# Editing a nanobody against NifZ

The nanobody covers a patch of β-strands and adjoining loops on the nitrogen fixation protein NifZ from Rhodanobacteraceae. This surface mixes hydrophobic side chains, acidic groups and exposed backbone.

Target sequence: MSGSPIKARLIAEIPVERVDFASGEGAAWPVIGDIVELDQGFTGPNGQPMGMVVCFNDDRSVRWAADVLDSEIELLS

Starting nanobody: QVQLQESGGGLVQAGGSLRLSCAASGSISSIRLVGWYRQAPGKQREFVAISMGLNTQDAGSVKGRFTISRDNAKNTVYLQMNSLEPEDTAVYYCNVLKRRNEYWGQGTQVTVSA

This is the structural model for those sequences.
């Protein structure tokens, strides 16, 4: 299925252990305000909803990817 | 360390199909981000498709004609390429991304004749 991705804004800091990938050098690390695309959801250890998100550069290379809580993102309408 | 080797390229007429393979030297089951990029002569490498765990995306330039998939048991990533156009002529590269590392293959040539 190649439907449109679900987009969100990062509204909280992400602990380092939940960052799966961050591109090379410089300011690739997650920053509050980054626009991300939600890939998949899962249930966290305390039963809370979580999801994997990916932040892309303008050229669609991956800037970073991480697991986030629902409370750490704001879905974009 | 992960080493990647692409295969399955070749010469195909416009409208045809090819399936590219990208064999990994180690297990990719823990790697959530795998992708395909391409580079035509005189151009910068451009995004083609990415698998992000459960969902996939493709570039607008391929318009749903290409499908990325993976078989973790075979440590292999695939790109199914349908309705090929001469503009798809390029060297195709796979990559995998984990932590702070990007691993790239050496590429496979795809040539689409009119």
């Amino acid at each position: 299925m190649s439907g449109s991705p679900i987009k969100a804004r990062l509204i909280a800091e992400i602990p380092v252990e939940r960052v799966d990938f961050a591109s090379g050098e410089g300011a690739a690390w997650p920053v509050i305000g980054d626009i991300v695309e939600l890939d998949q959801g899962f249930t966290g250890p305390n039963g809370q909803p979580m999801g994997m998100v990916v932040c892309f550069n303008d050229d669609r290379s991956v800037r970073w990817a991480a697991d986030v809580l629902d409370s750490e993102i704001e879905l974009l309408s | 360390q992960v080493q990647l080797q692409e295969s399955g390229g070749g010469l195909v007429q416009a409208g045809g199909s090819l399936r590219l393979s990208c064999a990994a030297s180690g297990s990719i089951s823990s790697i959530r981000l795998v992708g395909w990029y391409r580079q035509a002569p005189g151009k910068q490498r451009e995004f083609v498709a990415i698998s992000m765990g459960l969902n996939t995306q493709d570039a607008g330039s391929v318009k749903g004609r290409f499908t990325i998939s993976r078989d973790n048991a075979k440590n292999t990533v695939y790109l199914q390429m349908n309705s090929l156009e001469p503009e798809d002529t390029a060297v195709y590269y796979c990559n995998v991304l984990k932590r702070r590392n990007e691993y790239w293959g050496q590429g496979t040539q795809v040539t689409v004749s009119a």

All structures here are computed, and each change in binding is a model's assessment of the interface rather than a measurement. Numbering is sequential along each chain, not by an antibody scheme. Each mutant is made from, and compared with, the best design so far, called the parent.

## 1. p.Gln57Ser + p.Asp58Tyr

This CDR2 pair gives a predicted gain. Binder Gln57 hydrogen-bonds to target Glu37 and Arg60, whereas the shorter serine rests against target Phe56 and bonds to the Arg60 backbone. Binder Tyr58 only grazes Arg60, replacing an aspartate with no stable contact.

Binder Phe47 and Ile50 also gain contacts along the target's Asp59 to Val62 loop, suggesting a closer fit there, although binder Asn55 and Leu97 each lose an interaction. Both edits carry forward.

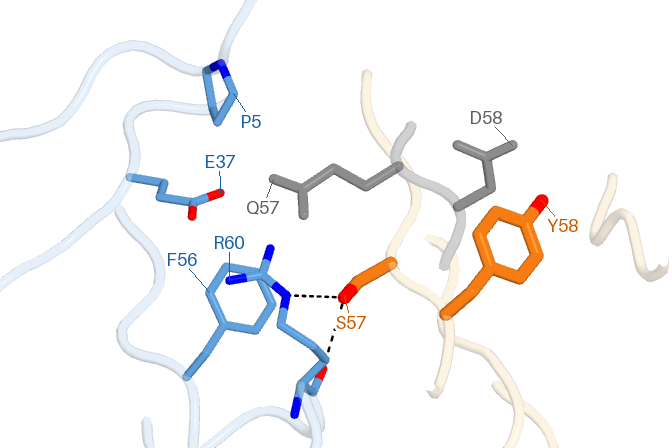
The p.Gln57Ser + p.Asp58Tyr site, with old side chains in gray, new ones in orange, and target residues including Glu37, Phe56 and Arg60 in blue. Here and below, any dashes link polar atoms that lie close in one sampled model; only those that persist from model to model count as bonds in the text.

## 2. p.Leu54Asn + p.Arg99Lys

The mutant comes out behind in the prediction. In CDR2, Asn54 still touches target Gln40 but loses leucine's packing and backbone hydrogen bond with target Asp39. In CDR3, Lys99 keeps the backbone pairing with target Asp20 and Ala22 but drops arginine's bonds to the Val16 and Val19 backbone. A new salt bridge from binder Arg32 to Asp20 apparently cannot compensate, and the parent stays.

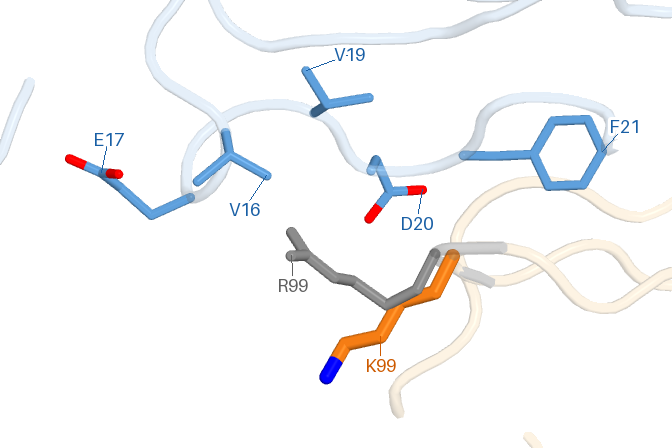
The p.Arg99Lys edit beside target Val16, Val19 and Asp20.

## 3. p.Asn55Val + p.Arg100His

Predicted affinity decreases sharply. Binder Val55 keeps the backbone bond to target Asp39, but its nonpolar side chain cannot replace asparagine's hydrogen bond. In CDR3, Arg100 lies against target Trp29 and bonds to the Ser23 backbone; histidine trades that bond for contact with target Val19 and Phe21. The missing polar contact at Asp39 is a plausible cause, though it is not isolated. Neither edit is kept.

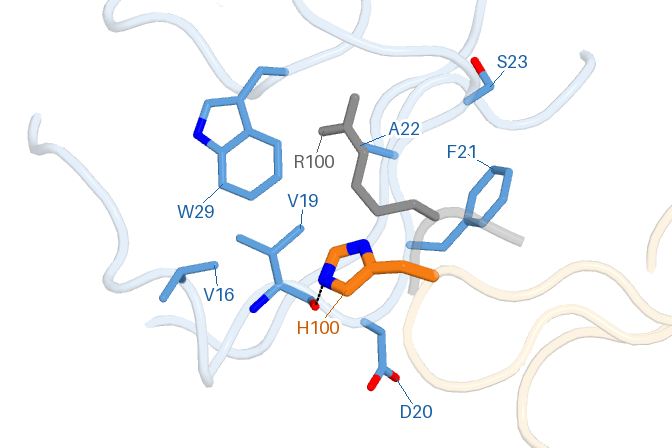
The p.Arg100His edit among target Val19, Phe21, Ser23 and Trp29.

## 4. p.Gly53Pro + p.Arg99Lys

Together these are predicted to boost binding. In CDR2, proline gives up glycine's backbone bond to target Asp39 and sets its ring against target Asp39, Gln40 and Met52. It may also stiffen the loop. Binder Lys99 loses the bond to target Val16 but holds Val19 and the backbone pairing, while binder Arg32 again reaches target Asp20.

Since the same lysine appears in mutant 2, proline is the likelier source of the gain. Both edits join the parent.

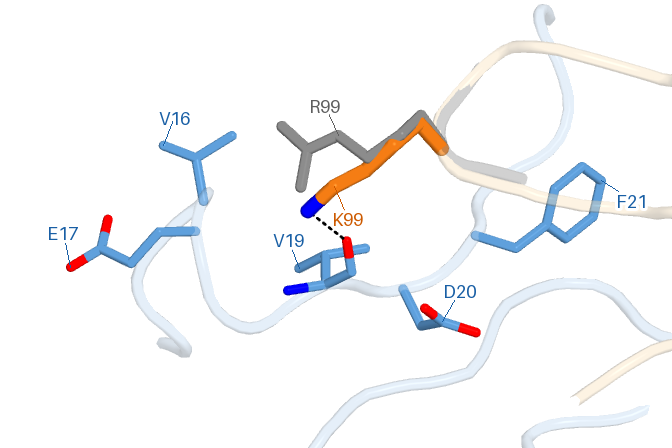
The p.Arg99Lys edit with target Val16, Glu17, Val19, Asp20 and Phe21.

## 5. p.Pro53Tyr + p.Arg100Val

The result is a predicted loss. Binder Tyr53 restores the backbone bond to target Asp39 and still touches target Gln40 and Met52, but lacks proline's packing on Asp39 and its rigidity. Binder Val100 loses target Ser23 and Trp29, only brushing Ala22. Either change could be responsible, and both are dropped.

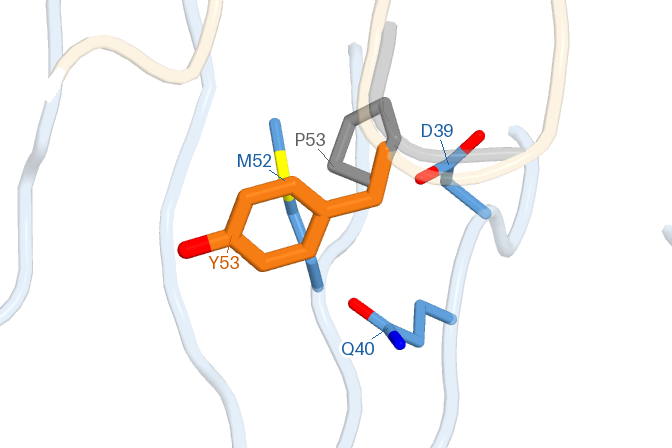
The p.Pro53Tyr edit facing target Asp39, Gln40 and Met52.

## 6. p.Ser57Met + p.Arg100Trp

This mutant falls far behind in the prediction. Binder Met57 retains contact with target Phe56 but loses serine's hydrogen bonds to Arg60, and binder Phe47 loses target Asp59 and Ser61. Binder Trp100 gives up the Ser23 bond and spreads across target residues including Val16, Val19, Ala22 and Trp29. That wider contact does not rescue the pair, so the parent stands.

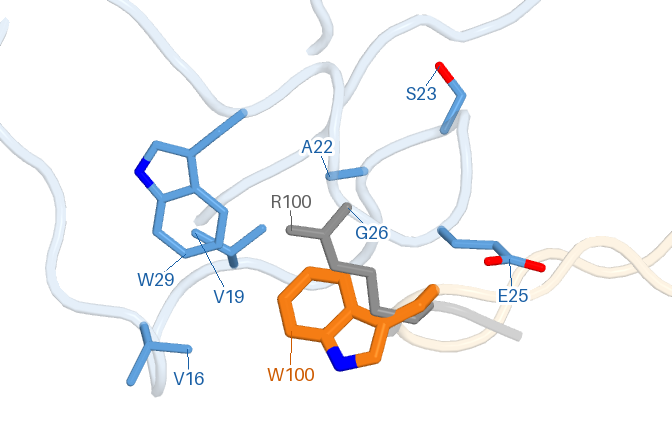
The p.Arg100Trp edit amid target Val16, Val19, Ala22 and Trp29.

## 7. p.Asn55Ser + p.Lys99Arg

A large predicted loss follows. Binder Ser55 still hydrogen-bonds to target Asp39, but its packing moves to target Pro5. Binder Arg99 exchanges backbone pairing for salt bridges with target Asp20 and Asp67. The whole nanobody shifts, taking its Leu33 off target Phe21 and Met52.

Arginine pairs normally with the target backbone in earlier parents, so serine, or the combination, is the more likely problem. Neither is retained.

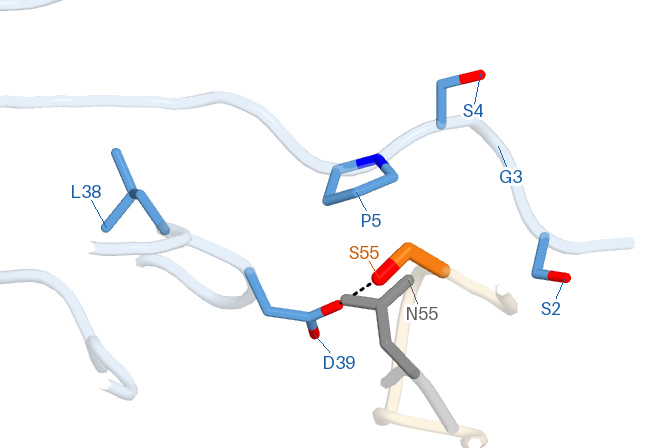
The p.Asn55Ser edit near target Pro5, Leu38 and Asp39.

## 8. p.Ser57Asn + p.Arg100Gly

Predicted binding is about unchanged. Like serine, binder Asn57 touches target Phe56 and bonds to the Arg60 backbone. Binder Gly100 loses arginine's contacts with target Ser23 and Trp29. Unless the edits offset each other, the side chain at 100 contributes little, which points toward the partner edits in mutants 3, 5 and 6. The parent remains.

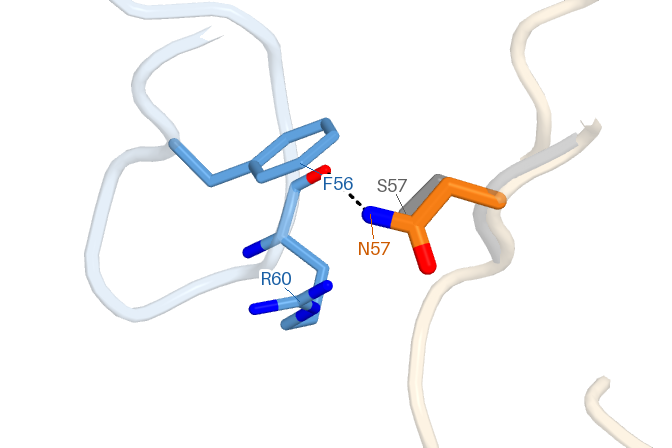
The p.Ser57Asn edit next to target Phe56 and Arg60.

## 9. p.Ser57Arg + p.Arg100Tyr

These edits are predicted to diminish binding greatly. Binder Arg57 gains a salt bridge with target Glu37, but loses serine's bonds to Arg60 and brings a positive charge close to that arginine. Binder Tyr100 keeps target Trp29 and adds Ala22 while losing Ser23. Bulk and repulsion at 57 may explain the result, and the pair is discarded.

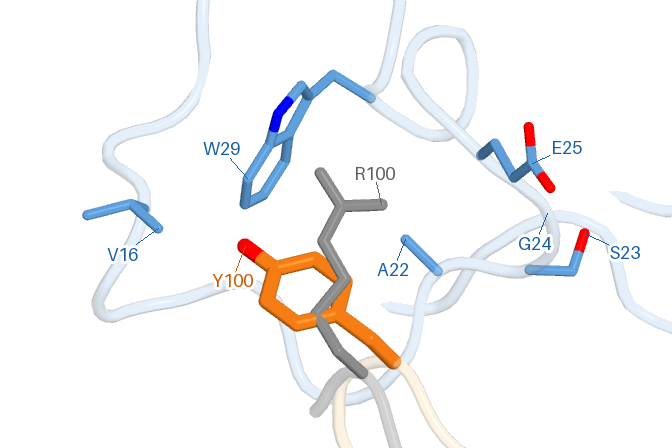
The p.Arg100Tyr edit alongside target Ala22, Ser23 and Trp29.

## 10. p.Asn55His + p.Leu97Ile

Predicted affinity drops steeply. Binder His55 keeps hydrogen bonds to target Asp39 and also reaches target Gly3, Ser4 and Pro5. In CDR3, Ile97 adds target Val62 to the existing Phe21 contact. However, the nanobody moves, and its Leu33 again leaves target Phe21 and Met52. The local additions seem to come at the expense of the overall fit, and the parent is kept.

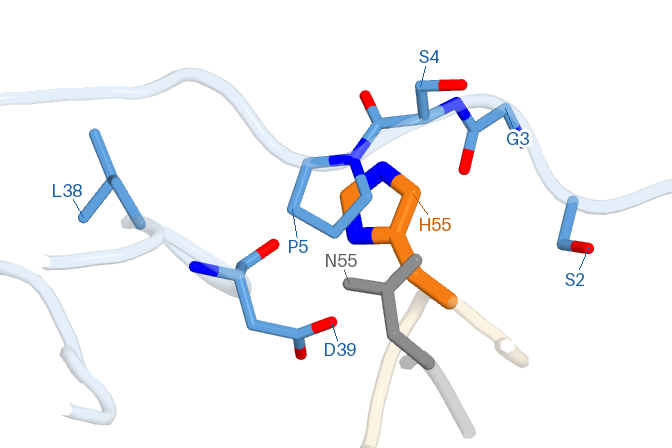
The p.Asn55His edit with target Gly3, Ser4, Pro5 and Asp39.

## 11. p.Ser57Lys + p.Tyr58Phe

The prediction puts this pair far behind. Binder Lys57 forms a salt bridge with target Glu37 but loses the Arg60 hydrogen bonds, and binder Leu33 and Phe47 both lose contacts. Binder Phe58 grazes Arg60 just as tyrosine does, making lysine the likelier cause. As with methionine and arginine, a long side chain appears to fit poorly at 57. Neither edit carries forward.

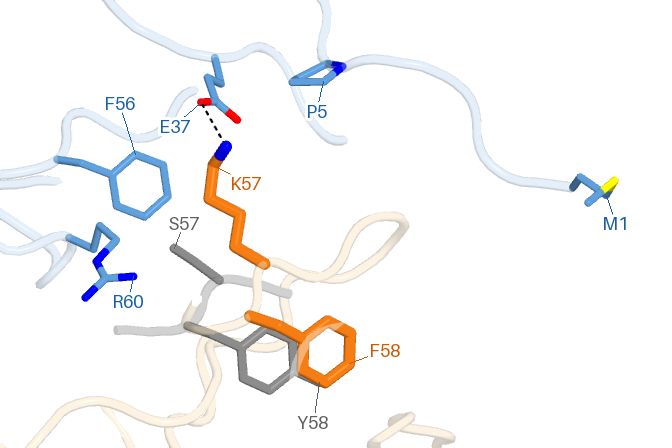
The p.Ser57Lys + p.Tyr58Phe edits near target Glu37, Phe56 and Arg60.

## 12. p.Leu33Asp + p.Leu97Ser

Here the predicted loss is large. In the parent, CDR1 Leu33 sits against target Phe21, Met52 and Val62, and binder Leu97 also touches Phe21. The mutant cannot be placed reliably, so its contacts are unknown. Putting a charge and a small polar group against this hydrophobic patch is probably costly. Both leucines stay.

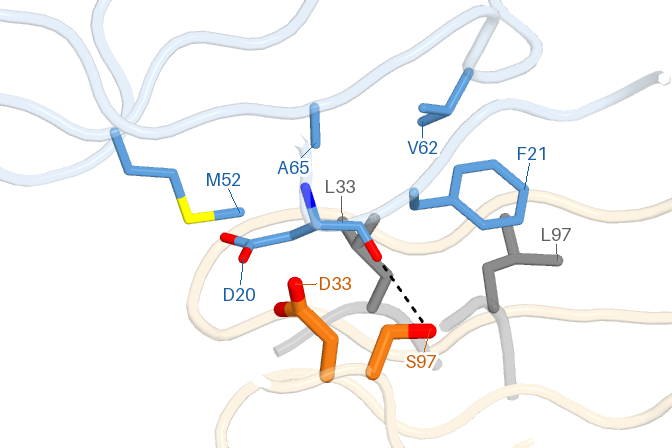
The p.Leu33Asp + p.Leu97Ser edits with target Phe21, Met52 and Val62.

## 13. p.Leu97Met + p.Lys99Met

The mutant is roughly level with the parent in the prediction. Binder Met97 preserves the hydrophobic contact with target Phe21. Binder Met99 loses bonds to target Val19 and Ala22 but keeps backbone pairing with Asp20, which binder Arg100 now joins. Main-chain bonds need no particular side chain, which may explain the tolerance. The parent is unchanged.

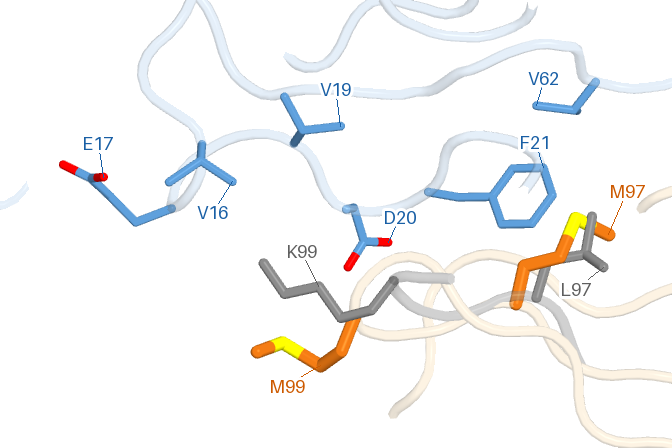
The p.Leu97Met + p.Lys99Met edits beside target Val19, Asp20, Phe21 and Val62.

## 14. p.Ala59Arg + p.Lys99Asn

Predicted affinity hardly moves. Binder position 59, in CDR2, only skims target Asp59 as either alanine or arginine, with no salt bridge. Binder Asn99 loses target Val19 and Ala22 but holds Asp20, and new bonds from binder Arg100 to the target's Val16 and Asp20 backbone may compensate. These edits are not adopted.

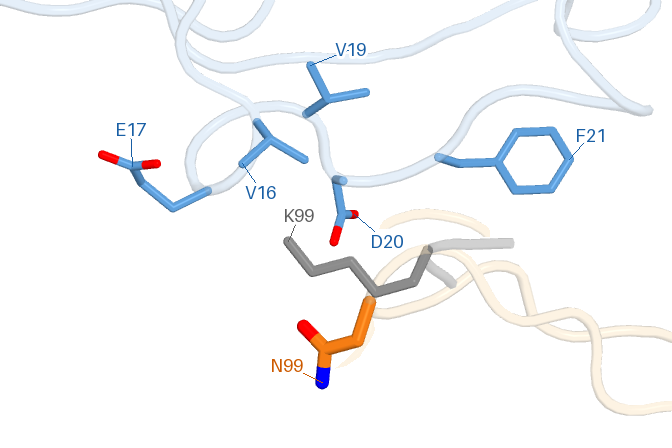
The p.Lys99Asn edit near target Val16, Val19 and Asp20.

## 15. p.Pro53Arg + p.Lys98Arg

This combination is predicted to diminish binding. Binder Arg53 hydrogen-bonds to target Asp39 and Gln40 but loses proline's packing against target Asp39 and Met52. In CDR3, Arg98 fails to keep lysine's salt bridge with target Asp20, despite having the same charge. Either loss could matter, and the parent stays.

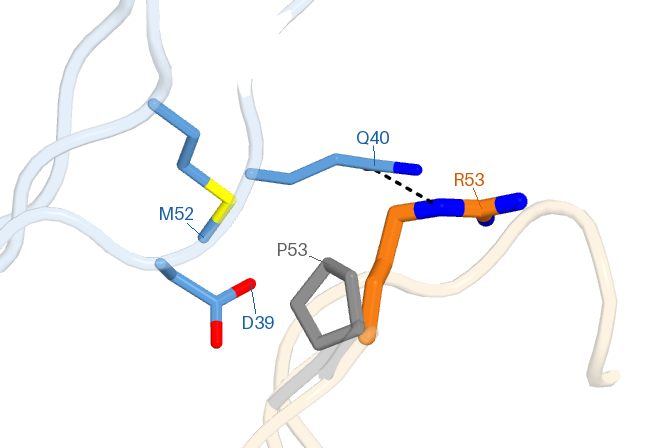
The p.Pro53Arg edit facing target Asp39, Gln40 and Met52.

## 16. p.Val34Met + p.Leu54Val

The mutant comes out ahead in the prediction. Binder position 34, in CDR1, has no stable target contact before or after. Binder Val54 keeps leucine's backbone bond to target Asp39 and its packing on Asp39 and Gln40. Elsewhere, binder Leu33 and Pro53 each lose a contact, so the contacts do not explain the gain. Both edits are kept.

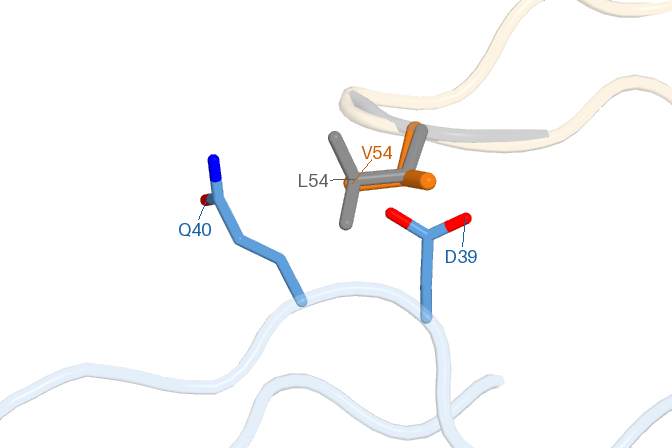
The p.Leu54Val edit against target Asp39 and Gln40.

## What NifZ wants from a binder

The best design is mutant 16, carrying p.Val34Met + p.Gly53Pro + p.Leu54Val + p.Gln57Ser + p.Asp58Tyr + p.Arg99Lys. It shows a large predicted gain over the start, with a confidently modelled interface.

Final sequence: QVQLQESGGGLVQAGGSLRLSCAASGSISSIRLMGWYRQAPGKQREFVAISMPVNTSYAGSVKGRFTISRDNAKNTVYLQMNSLEPEDTAVYYCNVLKKRNEYWGQGTQVTVSA

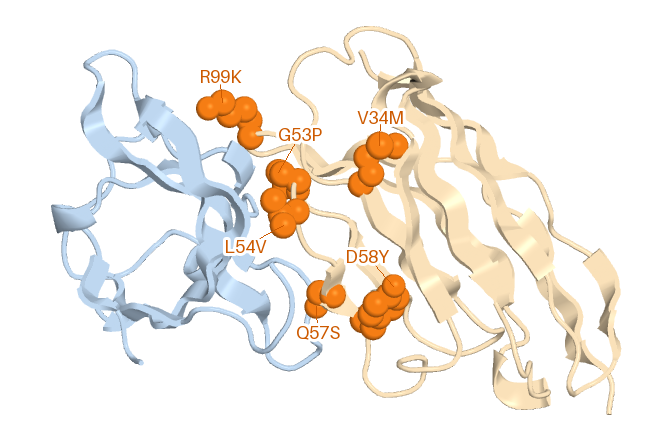
The final complex, with the target in pale blue, the binder in pale orange and side chains that differ from the start as orange spheres.

Because every mutant pairs two edits, preferences at single positions are inferences. The predictions favor hydrophobic side chains at binder positions 33 and 97 over target Phe21, with binder Phe47, Ile50 and Met52 covering the target's Val54 to Val62 stretch. Binder Arg32 and Lys98 supply positive charge for target Asp20, and Arg32 also pairs with Asp67.

In CDR2, they favor proline at 53, a nonpolar residue such as valine at 54, and asparagine at 55, all around target Asp39 and Gln40. Position 57 suits a small polar residue, serine or asparagine, that bonds to the target's Arg60 backbone. In CDR3, backbone pairing with target Asp20 seems more important than the particular side chains at 99 and 100.

The predictions argue against long side chains at 57, replacing Asn55 or Pro53, and making 33 and 97 polar together. An added salt bridge or broader contact is not favored when it displaces the packing already there.